Engineer: The target is a bacterial SAM-dependent methyltransferase.

Target sequence: MQDTNAWYRENANQFIASTYALNMEALYAQFLPLLPVGGLILDYGCGSGRDSLAFAKAGYEVLAIDPCPEFIAYLENQADQNQIKNLEVRLGSLEEVSEKERFDGVWACASLLHLPKHALTQTLIGLAQHLIKGGVLYASFKKGTFEGGRNGRYFTDMEPGKLENLIHTIQDFELKKIWLTEDIRPERVESWVNLLAIKQST

Starting nanobody: EVQLQESGGGLVQAGGSLRLSCAASGSLSRYFRGGWYRQAPGKQREVVAVIFGDRITNYVDSVKGRFTISRDNAKNTVYLQMNSLKPEDTAVYYCNVRRRFGSGGEEWGKGTLVTVSS

The two are predicted to dock like this:
């Protein structure tokens, strides 16, 4: 078990509160229009489920998956309280997604950044196998050049050029867009590298 | 496996309304997703509206605010209320029901023609 998973289990309530404060509408506007109406979305590393709930309420079918049991329990309760039936929640990682389950979109918001660089490529290939032809991947990373532990979690920071090169090595993906966004906080500005890629024919 | 039959199509003037019905031969309780699709001459079939359960809906942008999908499980019927019809809405409309992803099972109706004249 990576230290990152333990951190999320120990800090789940605080993390849930902080993620629901963020306005994601601009990012959703880059992703959702690329999907068919009522399409299937995999929320990979869903965390608190903020995005999963938003997608389900917007009329998409969502599978949300995260290795943190506390997040899964929270999201299940939220879905029940809101009577959301187009959201399925699973504990685990990509191995819990069936070979037959294919998606119109994969949403990997701030979830792949906990993987070592060598594992990142393997995970992206795996996610591509769960996309239909023409399906869309969204992913985000913290901007930077650091890889390693910080504040109890493991991070692989990313630069736009490095991410572009990585995606070009994966035959299943065609790069659509890489762009930066900023998260301005009282004590610092955090920059994010955002990726959209399209699944090519397989 | 249910069989679906659409009704309520026909000829209508622009600005008019139609209500499409999709009656199932049996229970729709296992078909979580209902939908309406349309195919205009020479074009590919496209999604118009979807409903999950009886409450959560989504629509293609060109029909938002004009069309309403609904579902009556007691009558095993999916509906499409079409208001403010435009000539561009002319198509064969197909009803579709589907089980949850990963469980298979998708059924289509045979279609009903809607013609909107100007």
């Amino acid at each position: 078990m990576q230290d990152t998973n333990a951190w999320y289990r120990e800090n789940a309530n605080q993390f849930i509160a902080s993620t629901y404060a963020l306005n994601m509408e601009a990012l959703y506007a880059q992703f959702l229009p690329l999907l068919p109406v009522g399409g299937l979305i995999l929320d990979y590393g869903c965390g608190s489920g903020r995005d999963s709930l938003a997608f389900a309420k917007a009329g998409y079918e969502v599978l949300a998956i995260d290795p943190c049991p506390e997040f899964i329990a929270y999201l299940e309760n939220q879905a029940d309280q809101n009577q959301i039936k187009n959201l399925e929640v699973r504990l685990g990682s990509l191995e819990e997604v069936s070979e037959k389950e294919r998606f119109d979109g994969v949403w990997a918001c701030a979830s792949l950044l906990h993987l070592p660089k060598h594992a990142l490529t393997q995970t992206l290939i795996g996610l591509a196998q769960h996309l239909i032809k023409g399906g869309v991947l969204y992913a985000s990373f913290k901007k930077g050049t650091f890889e390693g532990g910080r504040n109890g979690r493991y991070f692989t920071d990313m630069e736009p050029g490095k991410l572009e090169n990585l995606i070009h090595t994966i035959q299943d993906f065609e790069l659509k867009k890489i762009w930066l966004t900023e998260d301005i906080r009282p004590e610092r500005v955090e920059s994010w590298v955002n990726l959209l890629a399209i699944k090519q024919s397989t | 496996e249910v069989q679906l039959q659409e009704s309520g199509g026909g000829l209508v003037q622009a600005g008019g309304s139609l209500r499409l019905s999709c009656a199932a031969s049996g229970s729709l309780s296992r078909y979580f997703r209902g939908g309406w699709y349309r195919q205009a001459p020479g074009k590919q079939r496209e999604v118009v509206a979807v409903i999950f359960g009886d409450r959560i809906t989504n629509y293609v942008d060109s029909v938002k605010g004009r069309f309403t999908i609904s579902r009556d499980n007691a009558k095993n019927t999916v509906y499409l209320q079409m208001n403010s019809l435009k000539p561009e809405d002319t198509a064969v409309y197909y009803c579709n029901v589907r089980r949850r992803f990963g469980s298979g099972g998708e059924e289509w109706g045979k279609g009903t023609l809607v013609t909107v004249s100007s």

Analyst: All structures and binding outcomes here are predictions, with no experiments behind them.

Engineer: The first variant combines F52S and Y59S in CDR2. Binder Phe52 lies against target Gly38, Gly59, Tyr60, Glu61 and Asn86, while binder Tyr59 grazes target Val37. What happens?

Analyst: It ranks far worse than the start, which remains the incumbent. No reliable binding arrangement emerges. Losing the broad phenyl surface at 52 is a plausible cause, though the two mutations are not separated.

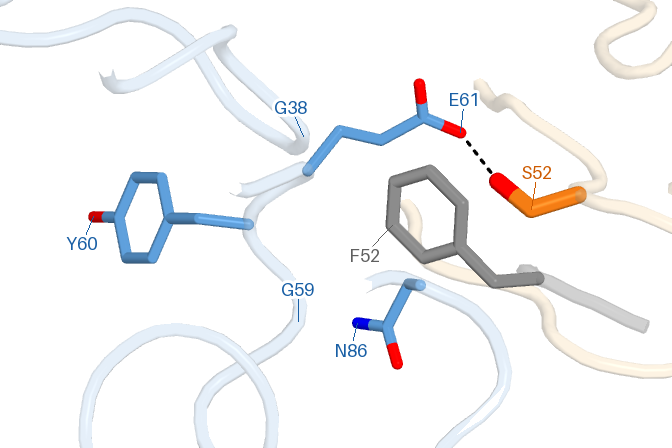
F52S beside target Gly38, Gly59, Tyr60, Glu61 and Asn86, with the old side chain gray, the new one orange and target residues blue. These views use one predicted model apiece and draw its polar contacts as dashes; only those that persist from model to model count as bonds in the text.

Engineer: What about F32N in CDR1, where the phenylalanine rests on target Lys85 and Asn86?

Analyst: This variant is predicted to bind more tightly and becomes the incumbent. Asn32 only brushes target Glu61, Lys85 and Asn86. Elsewhere, binder Arg55 gains a hydrogen bond to the backbone of target Asn82, binder Phe101 reaches target Phe103, and binder Ile56 leaves target Asn86. A smaller, polar residue may suit this polar patch and let neighboring loops settle differently.

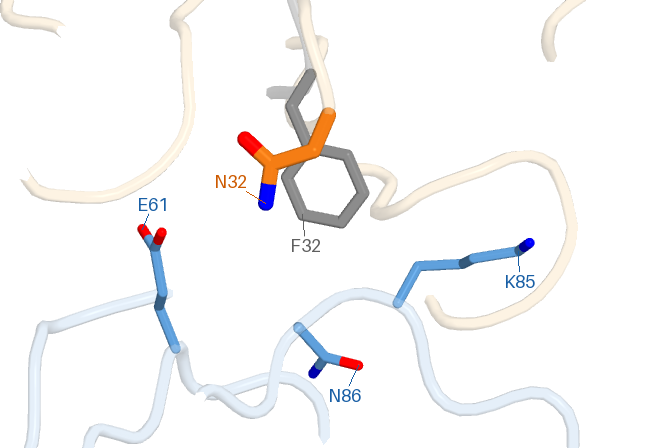
F32N beside target Glu61, Lys85 and Asn86.

Engineer: Binder Ile56 now leans on target Lys57. How does I56E in CDR2 fare?

Analyst: It underperforms in silico. Glu56 still contacts that lysine but forms no salt bridge. Binder Asn58 loses its hydrogen bond to the backbone of target Gly59, and binder Phe101 loses target Phe103. The glutamate may pay for shedding water without gaining a proper charge pairing.

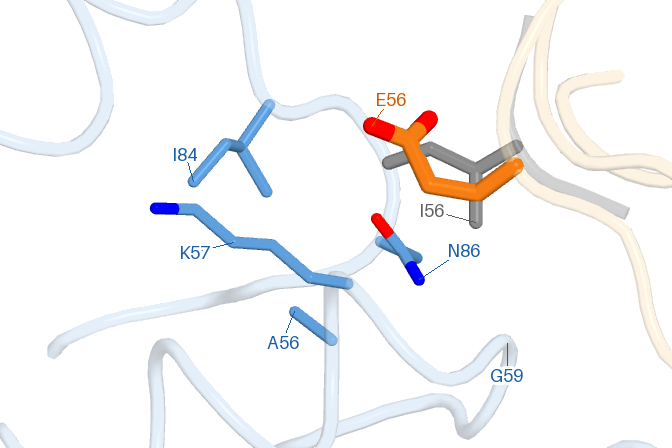
I56E with target Lys57, Gly59, Ile84 and Asn86.

Engineer: Next are R98D and F101Y in CDR3. Arg98 forms a salt bridge with target Glu61, and Phe101 covers target Leu40, Glu61, Val62, Leu63 and Phe103.

Analyst: The pair ranks about the same, so the incumbent stays. Asp98 has no lasting contact, and Tyr101 keeps only target Leu40. Binder Arg33 gains a hydrogen bond to the backbone of target Gly38, which may compensate, but the contacts do not fully explain why such losses cost so little.

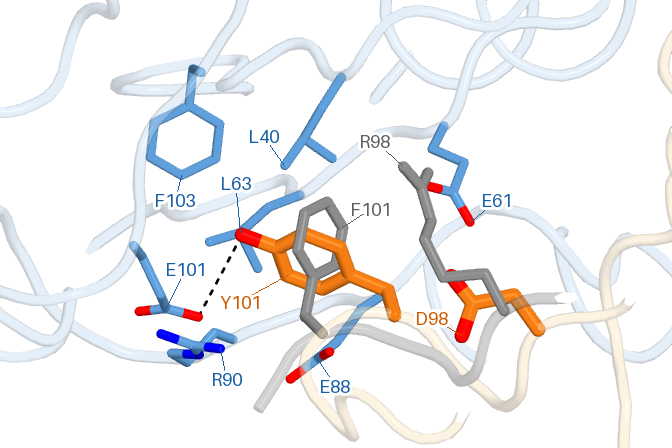
R98D and F101Y with target Leu40, Glu61, Leu63 and Phe103.

Engineer: And F52I with I56T? Phe52 sits on target Gly59, Tyr60, Glu61 and Asn86, and Ile56 on target Lys57.

Analyst: Predicted binding is far weaker, and the nanobody cannot be placed with confidence. Branched isoleucine may be a poor substitute for a flat ring, although the threonine could also contribute.

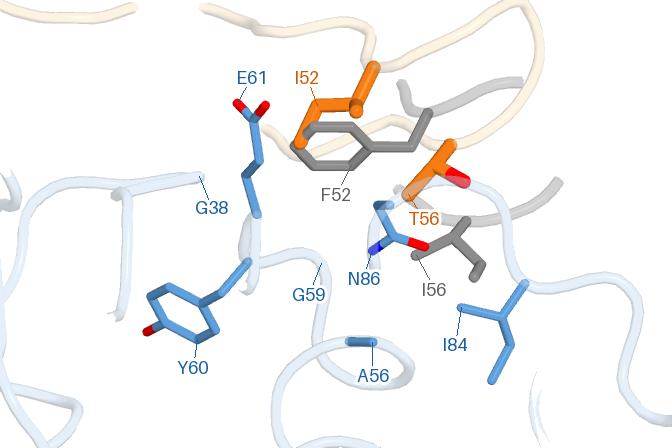
F52I and I56T with target Gly59, Tyr60, Glu61, Ile84 and Asn86.

Engineer: In CDR2, Asn58 contacts target Val37 and Gly59 and hydrogen-bonds to the backbone of target Ala58 and Gly59. What does N58V do?

Analyst: It ranks far worse, with no dependable docking. Valine is similar in size, but its side chain cannot form hydrogen bonds. This single mutation suggests that the amide anchors CDR2 to the target's exposed backbone.

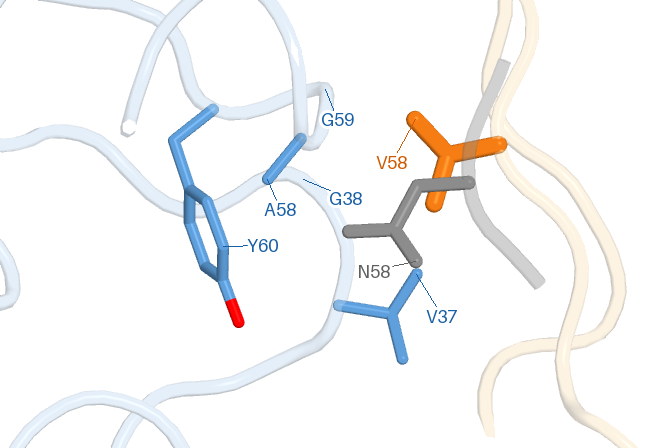
N58V beside target Val37, Ala58 and Gly59.

Engineer: Now take N32H with F101Y. Asn32 lightly touches target Glu61, Lys85 and Asn86, and Phe101 occupies the target patch around Leu40, Leu63 and Phe103.

Analyst: This combination underperforms the incumbent in silico. His32 presses against target Glu61 and hydrogen-bonds to it, while Tyr101 moves to target Glu88 and Glu101. Leaving the hydrophobic patch may outweigh the new bond, but F101Y also appears in a variant that holds level, so it cannot take the blame alone.

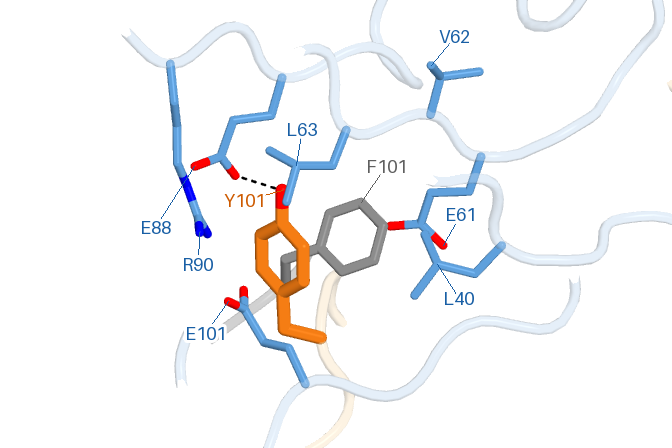
F101Y with target Leu40, Leu63, Glu88 and Glu101.

Engineer: What of R55S in CDR2 and G104T in CDR3? Arg55 hydrogen-bonds to target Gln83 and the backbone of target Asn82, while Gly104 has no stable contact.

Analyst: The ranking is essentially unchanged, and neither mutation is kept. Ser55 and Thr104 make no steady contacts, but binder Arg33 gains a salt bridge with target Glu61 and a bond to the backbone of target Gly38. Either the bonds from Arg55 matter little or these gains offset their loss.

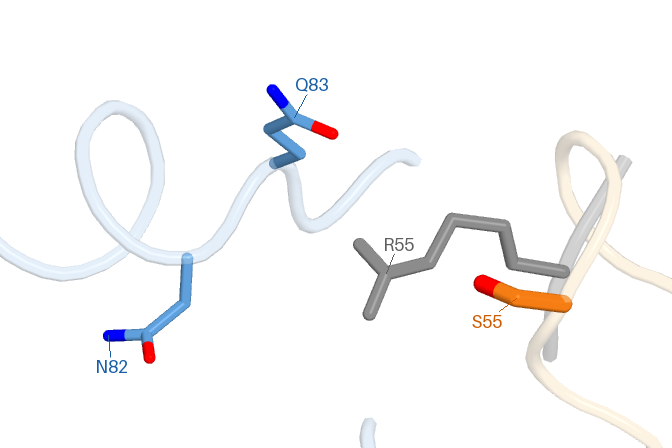
R55S beside target Asn82 and Gln83.

Engineer: How about F52W, replacing the ring that meets target Gly59, Tyr60, Glu61 and Asn86?

Analyst: It is predicted to bind far more weakly. Trp52 keeps those contacts except Tyr60 and hydrogen-bonds to the backbone of target Gly59, while binder Asn58 loses its own bond there. Binder Val50 gains target Val37, and binder Phe101 loses target Phe103. The larger ring probably shifts the interface and competes with Asn58.

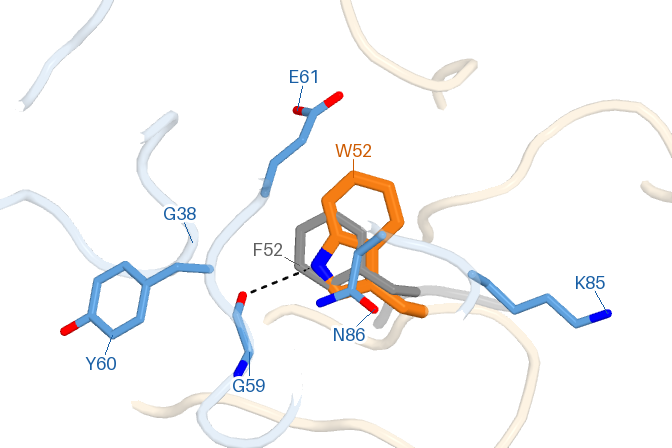
F52W with target Gly59, Tyr60, Glu61 and Asn86.

Engineer: And F52D, starting from those same phenylalanine contacts?

Analyst: That ranks far worse, and no trustworthy complex is predicted. Aspartate removes the ring and would put a negative charge near target Glu61, both likely penalties.

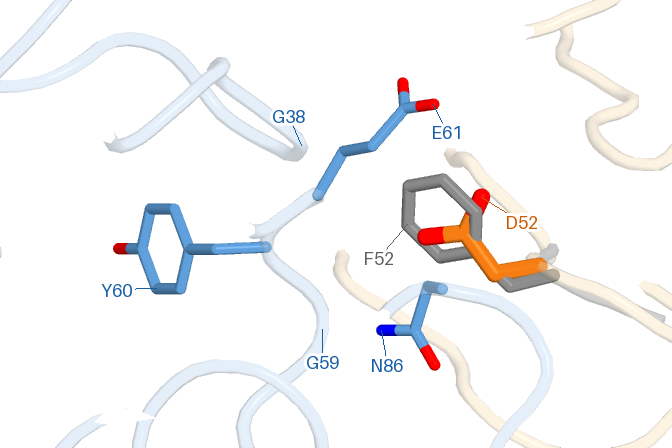
F52D laid onto the earlier design's pose, beside target Gly59, Tyr60, Glu61 and Asn86.

Engineer: Next are R100G and F101V in CDR3. Arg100 hydrogen-bonds to the backbone of target Lys85, and Phe101 lies across target Leu40, Glu61, Val62, Leu63 and Phe103.

Analyst: This variant outperforms the incumbent in silico and replaces it, carrying F32N along. Gly100 just skims target Glu61, and Val101 settles on target Asn86, Leu87 and Glu88. Binder Arg33 gains the salt bridge to target Glu61 and the backbone bond to target Gly38. Glycine's flexibility may let the compact valine reach its new site, though neither mutation is tested alone. The Arg33 contacts also appear without a net gain, so they may be only part of the explanation.

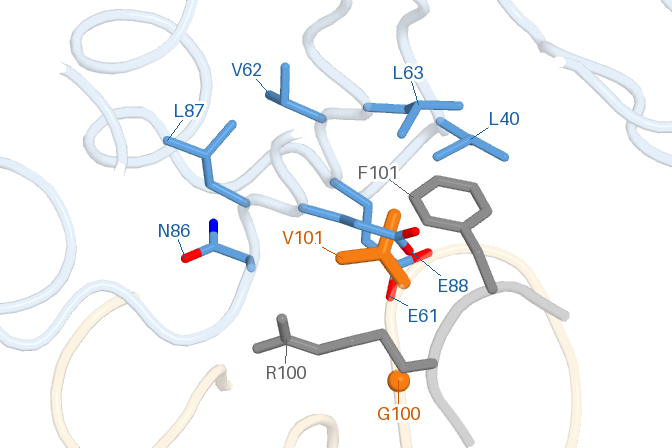
R100G and F101V with target Leu40, Glu61, Leu63, Asn86, Leu87 and Glu88.

Engineer: On this incumbent, Phe52 still rests on target Gly59, Tyr60, Glu61 and Asn86. What does F52H give?

Analyst: It is predicted to bind more weakly. Like tryptophan, histidine loses target Tyr60 and bonds to the backbone of target Gly59, while binder Asn58 loses that bond. Binder Val60 picks up target Val37. The repeated pattern suggests that a hydrogen-bond donor on this ring disturbs the Asn58 anchor.

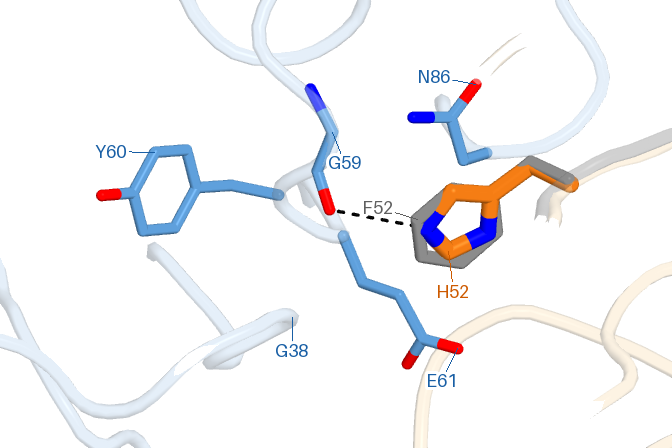
F52H with target Gly59, Tyr60, Glu61 and Asn86.

Engineer: Consider G53I and Y59N in CDR2. Gly53 grazes target Lys85, and Tyr59 grazes target Val37.

Analyst: Together they rank far worse, leaving the binding geometry uncertain. Such light contacts do not explain the drop. The loop may need glycine's small size or backbone freedom, or Tyr59 may support the nanobody's own structure.

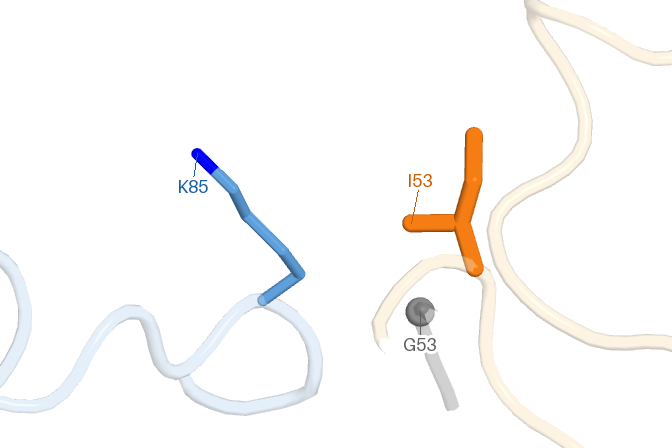
G53I beside target Lys85.

Engineer: What about G104T alone, where the glycine has no regular partner on the target?

Analyst: It ranks level with the incumbent and is not carried forward. Thr104 finds no steady partner either, though binder Asn32 gains a hydrogen bond to the backbone of target Lys85. Position 104 probably tolerates the change because it lies outside the contact surface.

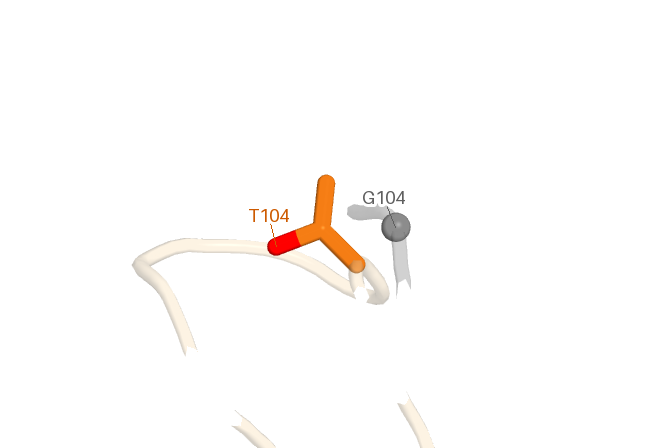
G104T, with no target residue close enough to be drawn.

Engineer: And G102L with G105R in CDR3? The backbone of Gly102 hydrogen-bonds to target Glu61, while Gly105 makes no persistent contact.

Analyst: The pair ranks worse. Leu102 contacts target Leu40, Leu63, Glu101 and Phe103, but the backbone bond is gone, and Arg105 stays unengaged. Binder Asn32 trades its packing against target Lys85 for a bond to that residue's backbone. The added hydrophobic contact may not repay the lost bond or the loss of two flexible glycines.

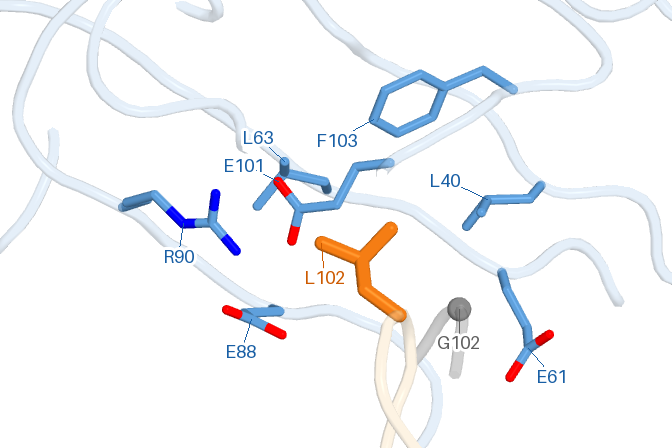
G102L with target Leu40, Glu61, Leu63, Glu101 and Phe103.

Engineer: Which design comes out best overall?

Analyst: The one carrying F32N, R100G and F101V. It ranks far better than the start, and its interface is predicted with confidence.

Final sequence: EVQLQESGGGLVQAGGSLRLSCAASGSLSRYNRGGWYRQAPGKQREVVAVIFGDRITNYVDSVKGRFTISRDNAKNTVYLQMNSLKPEDTAVYYCNVRRGVGSGGEEWGKGTLVTVSS

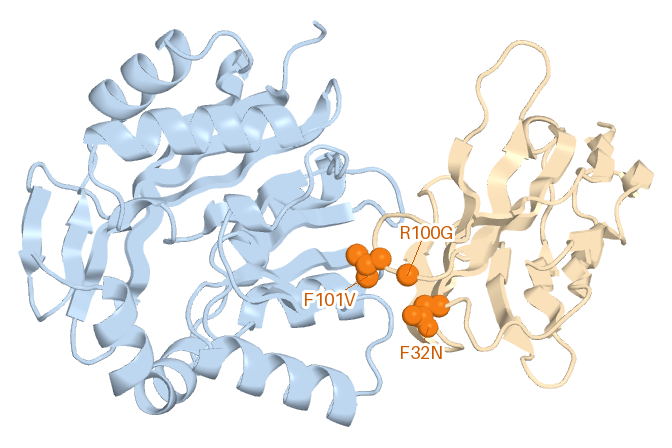
The whole final complex, with the target pale blue, the binder pale orange and the side chains that differ from the start as orange spheres.

Engineer: What does this target want from a binder?

Analyst: In CDR2, the predictions favor a flat, nonpolar Phe52 over target Gly59, Tyr60, Glu61 and Asn86, with the Asn58 amide bonded to the backbone of target Gly59. Beside them, hydrophobic binder Ile56 meets target Lys57, and the binder's framework Val47 meets target Val37. In CDR1, small, polar Asn32 is preferred to phenylalanine.

Target Glu61 is the polar hub, engaging binder Arg33, Arg98 and the Gly102 backbone, although one variant loses Arg98 at no net cost. In CDR3, the favored pairing is flexible Gly100 with compact Val101 against target Asn86, Leu87 and Glu88. Binder positions 55 and 104 appear more tolerant.

The predictions disfavor a larger, polar or charged replacement for Phe52, valine at 58 and glutamate at 56. Bulky residues in place of binder Gly53 or Gly102 also look risky, though that evidence comes only from paired mutations.